# Nanobody design against a hydrolase from Hymenobacter lapidiphilus

Target hydrolase (possibly a single domain): MTPNRHGNYPCPCCGFYTLETPPDNTFDICPVCFWEDDGVQLGNPTYAGGANMLSLEQARQHFAQHGSCEPGMQPHVRRPLADELPD

Starting nanobody (numbered sequentially, as is the target): QVQLVESGGGLVQPGGSLRLSCAASGFTFSSASMNWYRQVPGQGLEWVTSIASDGSTSYADSVKGRFTVSRDNPKSTVSLQMNSLKPEDTGVYYCMALTYTERIRRHWGQGTQVTVSS

Predicted starting complex, target first:
């Protein structure tokens, strides 16, 4: 997995470079979409009910439509910062 | 150490009301976002409502118009007023705090049982 020029890694849900380390069951929460890095859900993208209410596939669709990984996180999200963008 | 303690659950008839409370300690409550989730037996966890640090609120469609979330920052409490309760509202209700120090963290309470039954 390749970081951007700022040394950040992409969130599996939204794709913005919000993670300080590669997503690998770290339980870090992306500040843009609020996806929590759950390695079971990362390895099984159709599995709901891990650290995140929605599965990774569902969360990606929810982000595309609404801007958060799931409805409960909608009030908490923010736009990506300049160093969180892809190169 | 972060603590969240829910209270106010119980048995109520359909159409009744309950008020849940969540007492928080161990973090700067006024800067945290507070949430209510519920777990229905045999189902996954379901988001119910959120109240941001600025007081803005959001509700799941299934509870809009019936539930009201509020927070009391001086007392470090969040409350959930539940009206017009239905059997499908039965479950364990959890308070969840989002804290924003160096990393975003979720903190969960132990839950309080709400049972809506004749």
């Amino acid at each position: 997995m390749t970081p951007n020029r700022h040394g950040n890694y992409p969130c599996p849900c939204c794709g913005f470079y919000t993670l300080e380390t590669p997503p690998d069951n770290t339980f870090d929460i992306c500040p843009v979409c609020f996806w929590e890095d759950d390695g079971v859900q990362l390895g099984n993208p159709t599995y709901a009910g891990g650290a995140n209410m929605l599965s990774l596939e569902q969360a990606r669709q929810h982000f595309a439509q609404h801007g958060s990984c799931e409805p409960g996180m909608q009030p908490h999200v923010r736009r990506p910062l300049a160093d969180e963008l892809p190169d | 150490q972060v603590q969240l303690v829910e209270s106010g659950g119980g048995l109520v008839q359909p159409g009744g009301s309950l008020r849940l409370s969540c007492a928080a300690s161990g973090f700067t409550f006024s800067s945290a976002s507070m949430n209510w989730y519920r777990q229905v037996p045999g189902q996954g966890l379901e988001w119910v409502t959120s109240i941001a640090s600025d007081g803005s609120t959001s509700y799941a469609d299934s509870v809009k118009g019936r539930f009201t979330v509020s927070r009391d920052n001086p007392k470090s409490t969040v409350s959930l007023q539940m009206n017009s309760l239905k059997p499908e509202d039965t479950g364990v209700y959890y308070c969840m705090a989002l804290t924003y120090t160096e990393r975003i963290r979720r903190h969960w309470g132990q839950g309080t049982q709400v049972t809506v039954s004749s």

All structures and binding outcomes here are computed predictions, and none is a measurement.

## 1. Candidate S58F, Y100F, I104T

Once S58F, Y100F and I104T are introduced, the nanobody is predicted to bind far more weakly than the starting design, which remains the reference. Originally, Ser58 in CDR2 rests on target Pro75, while in CDR3 Tyr100 meets target Phe34 and Ile104 covers target Ile29, Pro31 and Phe34. The candidate has no reliable modelled position. A smaller, polar threonine may suit that hydrophobic patch poorly, but the three effects cannot be separated.

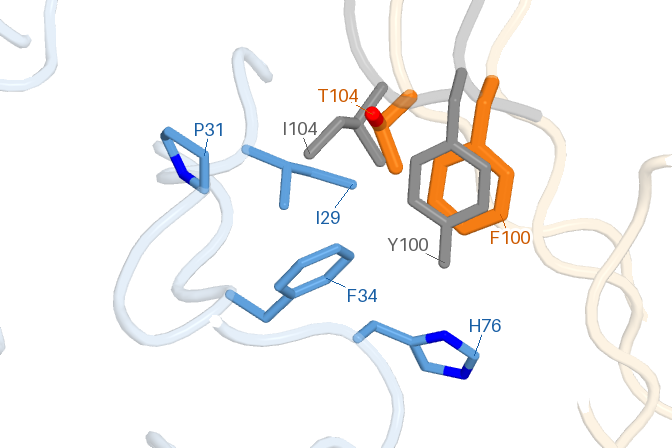
I104T and Y100F near target Ile29, Pro31, Phe34 and His76, with old side chains gray, new ones orange and target residues blue. Only one of the repeated predictions is pictured each time, with dashes for its possible hydrogen bonds; the text counts only contacts that most of the models share.

## 2. Candidate Y100F

Under Y100F alone, the predicted interface becomes weaker. Phenylalanine keeps the contact with target Phe34 and adds target His76. Elsewhere, binder Asn35 loses its hydrogen bond to His76, and binder Tyr37 gains one to target Glu70. Removing the tyrosine hydroxyl seems to shift the surrounding polar contacts unfavorably, and the reference keeps Tyr100.

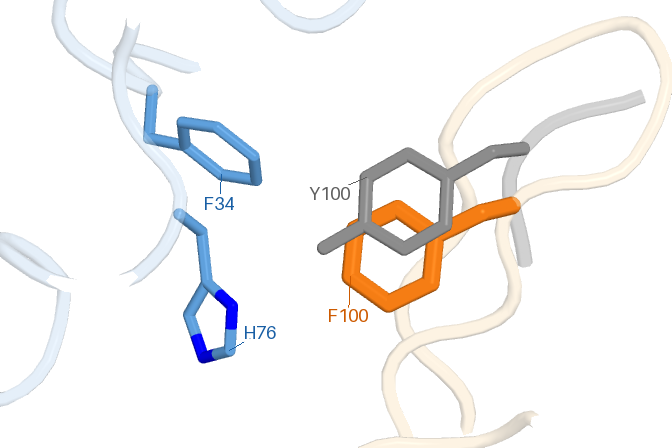
Y100F beside target Phe34 and His76.

## 3. Candidate S33V, S50Q, S58G

As long as S33V, S50Q and S58G are included, the binder is expected to fall far behind the reference. Ser33 in CDR1 normally hydrogen-bonds to target His76, and Ser50 and Ser58 in CDR2 lie against target Pro75. Valine has no hydroxyl, glutamine needs more room and glycine has no side chain. Any of these could disturb binding to this target helix, but the modelled complex is too uncertain to say which.

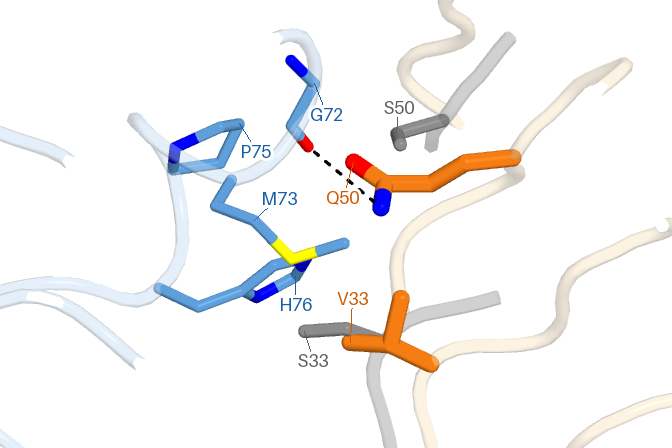
S50Q and S33V with target Gly72, Met73, Pro75 and His76.

## 4. Candidate T101G

Once T101G is introduced, the nanobody becomes a tighter binder in the prediction, and this candidate is the new reference. Neither threonine nor glycine at this CDR3 position touches the target consistently, although binder framework residue Trp47 now reaches target Pro75. The effect is probably indirect: glycine permits backbone angles that threonine disfavors, which may help the loop settle.

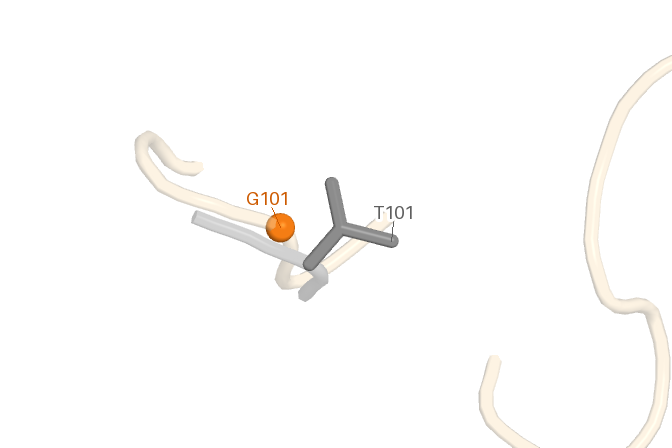
T101G, with no target residue close enough to be drawn.

## 5. Candidate L98I

Under L98I, the modelled interface becomes much weaker. Both side chains at this CDR3 position contact target Phe34 and His76, but binder Trp47, Ser50 and Ser58 all lose target Pro75. Isoleucine is the same size as leucine and branches closer to the backbone, which may change how the whole nanobody sits. Leu98 stays.

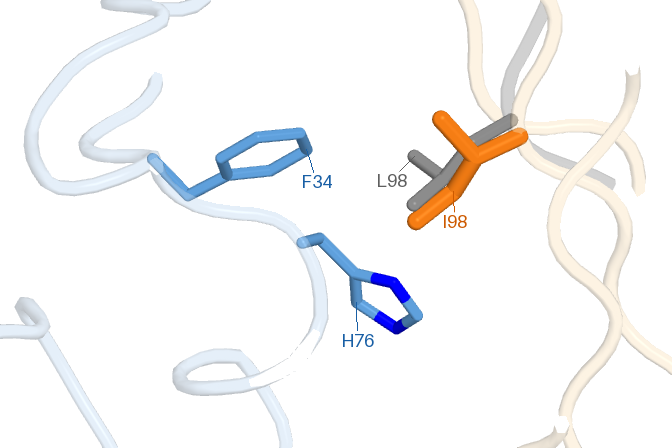
L98I next to target Phe34 and His76.

## 6. Candidate R105T

With R105T included, the binder is predicted to underperform the reference by a wide margin. Arg105 in CDR3 forms a salt bridge with target Asp28, whereas threonine only grazes target Ile29. Binder Trp47 also leaves target Pro75. New hydrogen bonds from binder Ser33 to target His76 and from binder Ser50 to the backbone of target Gly72 apparently cannot replace the charge pair.

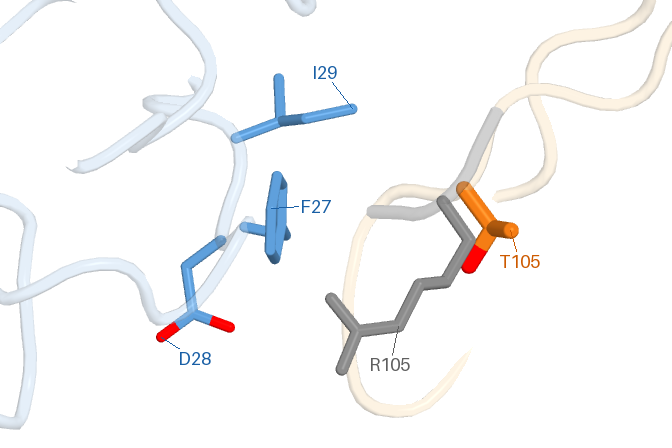
R105T with target Phe27, Asp28 and Ile29.

## 7. Candidate Y100L

Once Y100L is introduced, the nanobody becomes a far weaker binder by prediction. Tyr100 lies against target Phe34, but leucine finds no lasting partner. As in candidate 6, binder Ser33 and Ser50 gain hydrogen bonds while Trp47 loses target Pro75. Hydrophobicity alone seems insufficient here, perhaps because leucine lacks the reach and flat face of the ring.

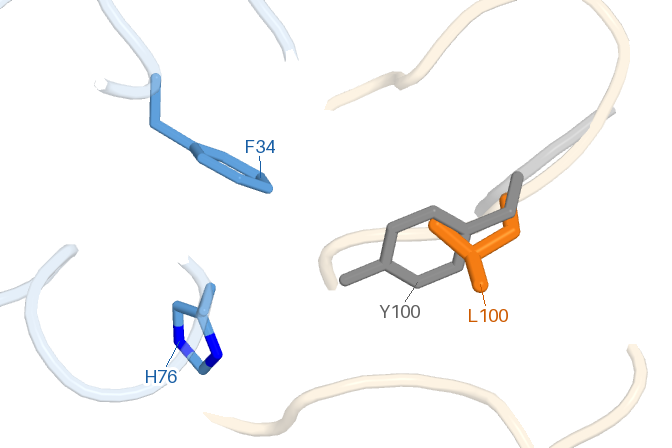
Y100L near target Phe34 and His76.

## 8. Candidate Y100A, I104M, R105T

Under Y100A, I104M and R105T, the interface is expected to become much weaker. No dependable binding position emerges. The set removes the ring that meets target Phe34 and the charge that pairs with target Asp28, and it puts a flexible methionine where isoleucine covers the hydrophobic patch. R105T is already costly alone, so little can be concluded about the other two.

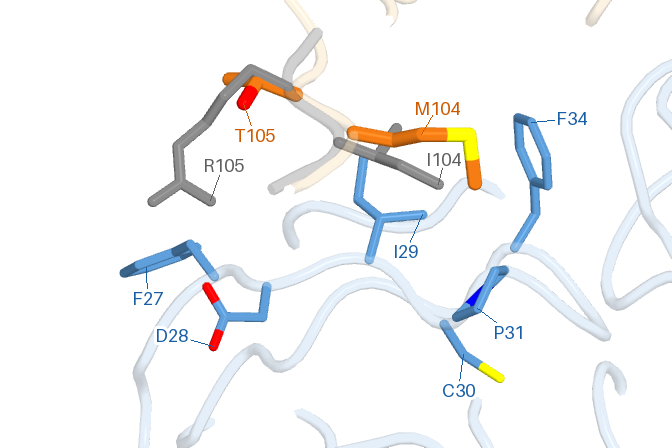
I104M and R105T with target Phe27, Asp28, Ile29, Pro31 and Phe34.

## 9. Candidate S31G, S58Y, L98I

As long as S31G, S58Y and L98I are included, the binder is predicted to trail the reference. Position 31 in CDR1 has no regular contact either way, Tyr58 takes over the serine's place on target Pro75, and Ile98 retains target Phe34 and His76. Binder Trp47 loses Pro75, and binder Arg103 stops packing against target Asp28. The setback is smaller than for L98I alone, so one or both of the other replacements may compensate.

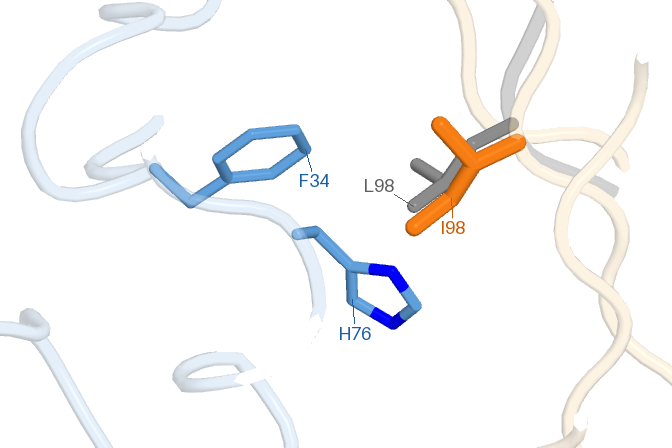
L98I beside target Phe34 and His76.

## 10. Candidate R105S

Once R105S is introduced, predicted binding becomes weaker. Serine gives up the salt bridge to target Asp28 and makes no stable contact of its own. Binder Ser33 gains packing against target His76, but binder Trp47 and Arg103 lose theirs against Pro75 and Asp28, respectively. Two small neutral residues now fall short here, suggesting that arginine's length and charge matter.

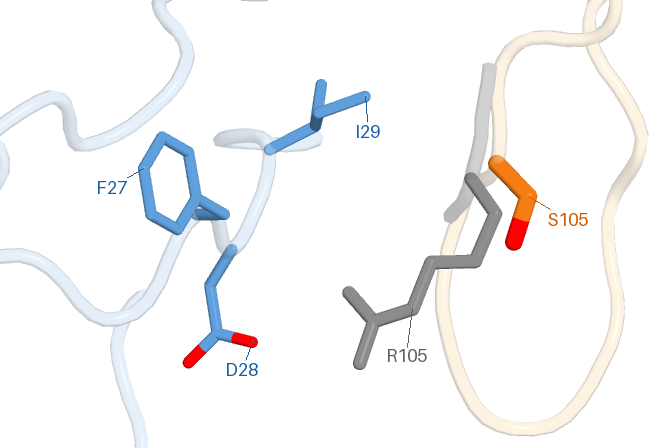
R105S near target Phe27, Asp28 and Ile29.

## 11. Candidate N35G, S58Y, E102R

Under N35G, S58Y and E102R, the computed interface becomes stronger, and all three replacements enter the reference. Glu102 in CDR3 has no steady partner, whereas Arg102 forms a salt bridge with target Glu20. Tyr58 offers target Pro75 an aromatic face, and Gly35 gives up the asparagine's hydrogen bond to target His76.

Binder Leu98 also gains target Met73, and binder Arg106 trades contact with target Ile29 for a hydrogen bond to the backbone of target Ala51. Binder Trp47 and Ser50 lose Pro75. The charge reversal plausibly suits this acidic surface, but no replacement can be credited individually.

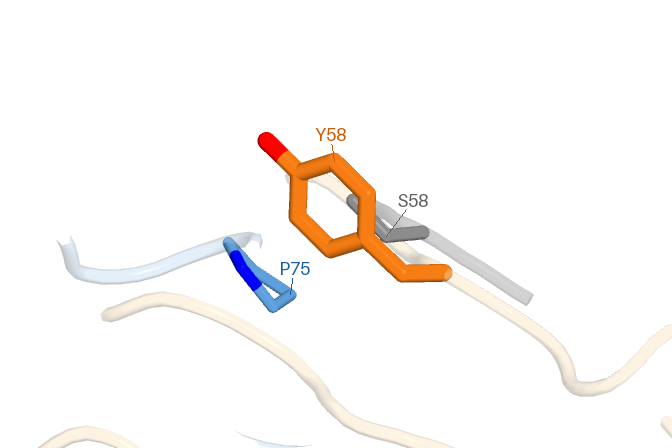
S58Y beside target Pro75.

## 12. Candidate Y58Q

With Y58Q included, the binder is predicted to track the reference closely, and Tyr58 is retained. Glutamine keeps the contact with target Pro75 and adds target Gln74, while binder Ser50 returns to Pro75. An aromatic ring therefore seems optional at this position, where a long polar side chain serves about as well.

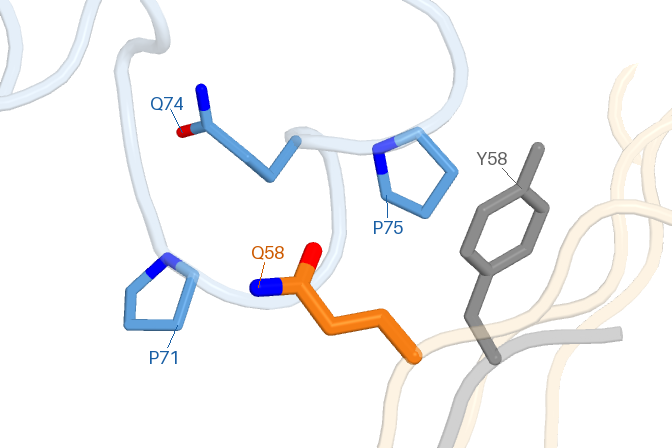
Y58Q with target Pro71, Gln74 and Pro75.

## 13. Candidate Y100L

Once Y100L is introduced into the updated reference, the nanobody is predicted to bind more weakly. Leucine again fails to keep the tyrosine's contact with target Phe34, this time with no other contacts changing. The penalty is smaller than in candidate 7, but the preference for tyrosine holds in both backgrounds.

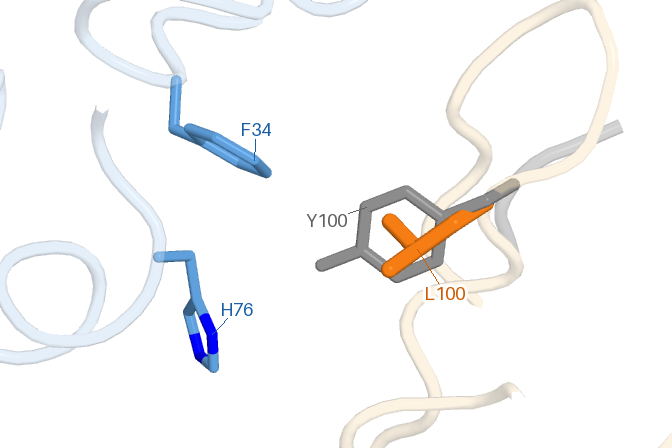
Y100L alongside target Phe34 and His76.

## 14. Candidate Y58G, R106F

Under Y58G and R106F, the predicted interface becomes far weaker. In the reference, Tyr58 covers target Pro75, and Arg106 in CDR3 makes a salt bridge to target Glu36 and a hydrogen bond to the backbone of target Ala51. The candidate cannot be placed with confidence. Phenylalanine can supply neither polar interaction and glycine strips away the packing side chain, so either replacement could be responsible.

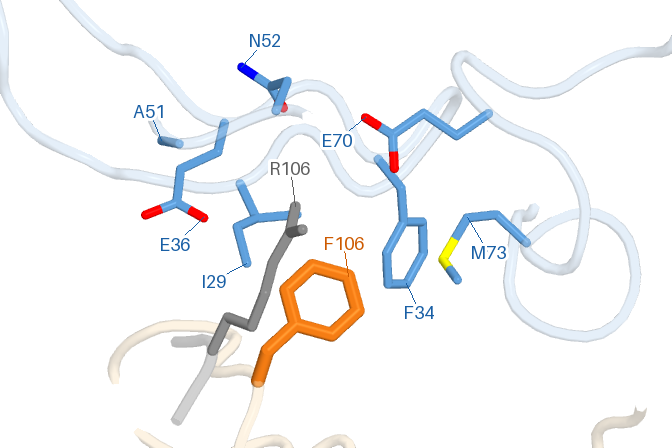
R106F among target Ile29, Phe34, Glu36, Ala51 and Glu70.

## 15. Candidate L98A, R103G

As long as L98A and R103G are included, the binder is expected to rank well below the reference. Ala98 still touches target Phe34 and His76 but not Met73. Gly103 loses all the arginine's contacts, including salt bridges to target Glu20 and Asp28, and binder Tyr100 comes off Phe34. Binder Ser50 and Ala52 gain target Pro75 and binder Met96 gains His76, which apparently does not make up for shortening two CDR3 side chains.

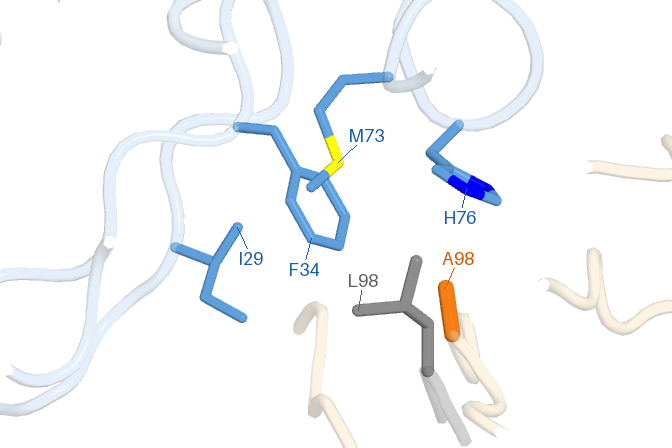
L98A with target Ile29, Phe34, Met73 and His76.

## 16. Candidate R105K, R106Y

Once R105K and R106Y are introduced, the nanobody becomes a much weaker binder in the model. No trustworthy arrangement of the complex results. In the reference, these arginines pair with target Asp28 and Glu36 and hydrogen-bond to the backbones of target Phe27 and Ala51. Lysine keeps the charge without arginine's broad hydrogen-bonding group, and tyrosine is neutral. Whether lysine alone is tolerated remains open.

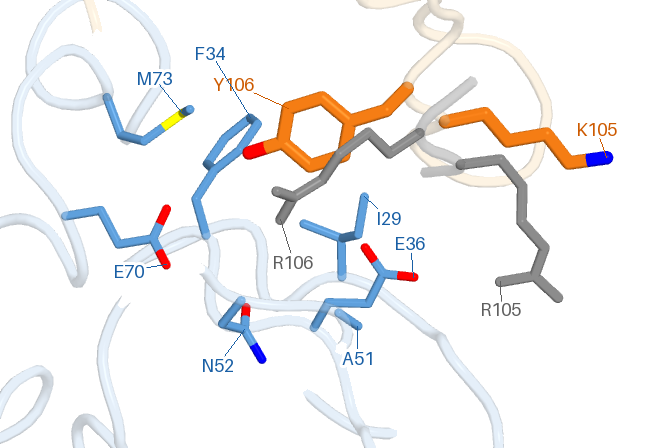
R106Y and R105K with target Ile29, Phe34, Glu36, Ala51 and Glu70.

## 17. Candidate L98I, G101T

Under L98I and G101T, the interface is predicted to weaken sharply. Ile98 holds target Phe34 and His76 but loses Met73, and the restored Thr101 stays clear of the target. Binder Arg106 exchanges its backbone hydrogen bond to target Ala51 for contact with target Ile29. The result agrees with the earlier single replacements, which favor leucine at 98 and glycine at 101.

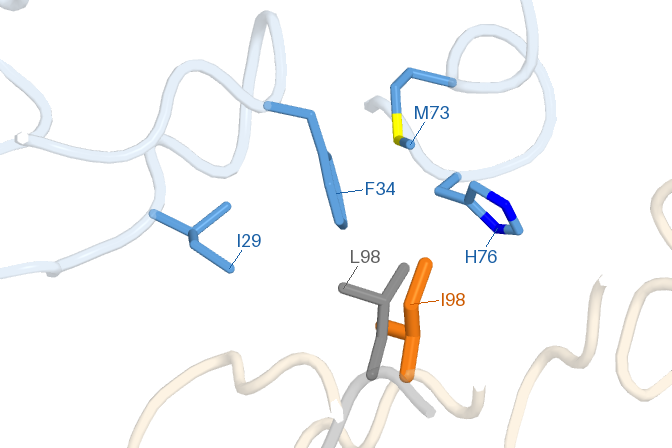
L98I near target Ile29, Phe34, Met73 and His76.

## 18. Candidate L98W, R102Y

With L98W and R102Y included, the binder is predicted to lag far behind the reference. Its placement on the target is unresolved. Tryptophan may be too bulky for the space leucine fills among target Phe34, Met73 and His76, and tyrosine cannot reproduce the Arg102 salt bridge with target Glu20. Their separate contributions are unknown.

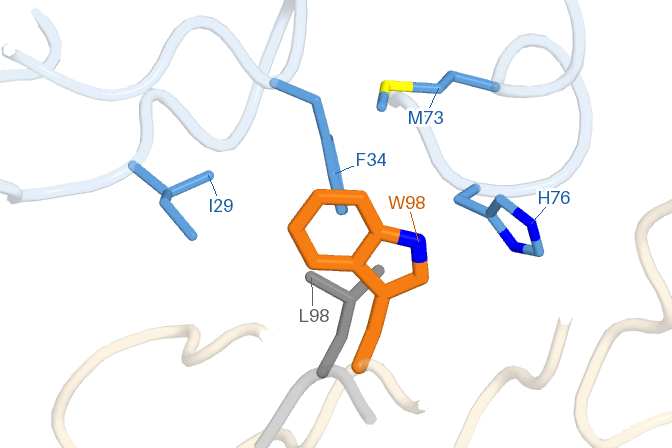
L98W among target Ile29, Phe34, Met73 and His76.

## 19. Candidate A52L, R103H

Once A52L and R103H are introduced, the nanobody is predicted to bind more tightly, and both replacements are kept. Ala52 in CDR2 has no consistent contact, while the longer leucine reaches target His76. His103 replaces the arginine's salt bridges to target Glu20 and Asp28 with a hydrogen bond to Asp28, against which it still packs. Binder Leu98 loses target Met73. The added packing may outweigh the lost charge, or histidine may fit better between neighboring arginines; this pair of replacements cannot distinguish the two.

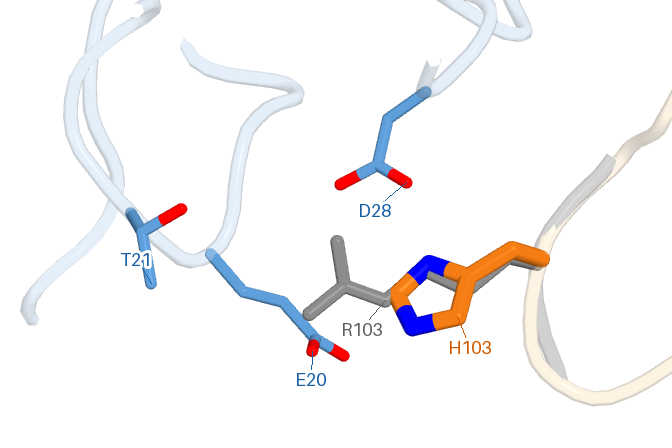
R103H with target Glu20, Thr21 and Asp28.

## What this target wants from a binder

The best design is candidate 19, which carries N35G, A52L, S58Y, T101G, E102R and R103H. Its interface is modelled with confidence, and it is predicted to bind far better than the starting nanobody.

Final sequence: QVQLVESGGGLVQPGGSLRLSCAASGFTFSSASMGWYRQVPGQGLEWVTSILSDGSTYYADSVKGRFTVSRDNPKSTVSLQMNSLKPEDTGVYYCMALTYGRHIRRHWGQGTQVTVSS

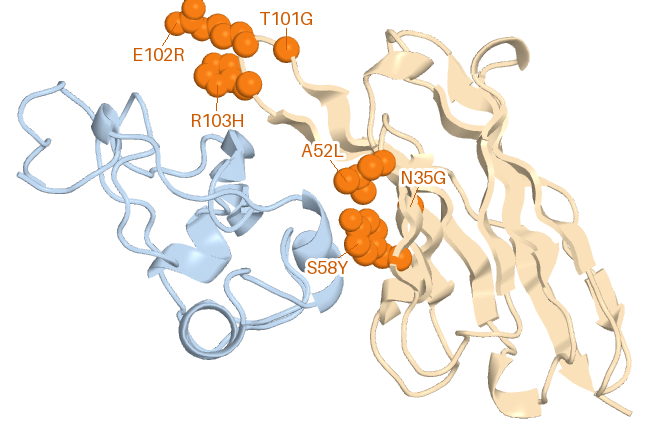
The whole final complex, with the target pale blue, the binder pale orange and side chains that differ from the start as orange spheres.

The predictions favor a positively charged CDR3 facing the target's acidic residues. In the final model, binder Arg102 pairs with Glu20, Arg105 with Asp28, and Arg106 with Glu36 and Glu70. The evidence is most direct for Arg105, since the others change only in combinations. Position 103 can hold a hydrogen-bonding histidine against Asp28.

They also favor well-fitted hydrophobic side chains around target Phe34. Binder Leu98 contacts Phe34 and His76, and binder Ile104 covers Ile29, Pro31 and Phe34. Tyrosine is preferred at binder position 100, although it is not among the final model's steady contacts, and glycine at 101 probably helps through loop shape.

Along the target helix, binder Leu52 meets His76, and tyrosine or glutamine at binder position 58 covers Pro75. In the binder framework, Trp47 rests on target Gly72, and Tyr37 and Leu45 on target Met53, though these positions are untested.

The predictions argue against isoleucine at 98, phenylalanine or leucine at 100, and small neutral residues at 105. Combinations that put alanine or tryptophan at 98, glycine at 58 or an aromatic residue at 106 also fare badly, though the individual causes are uncertain.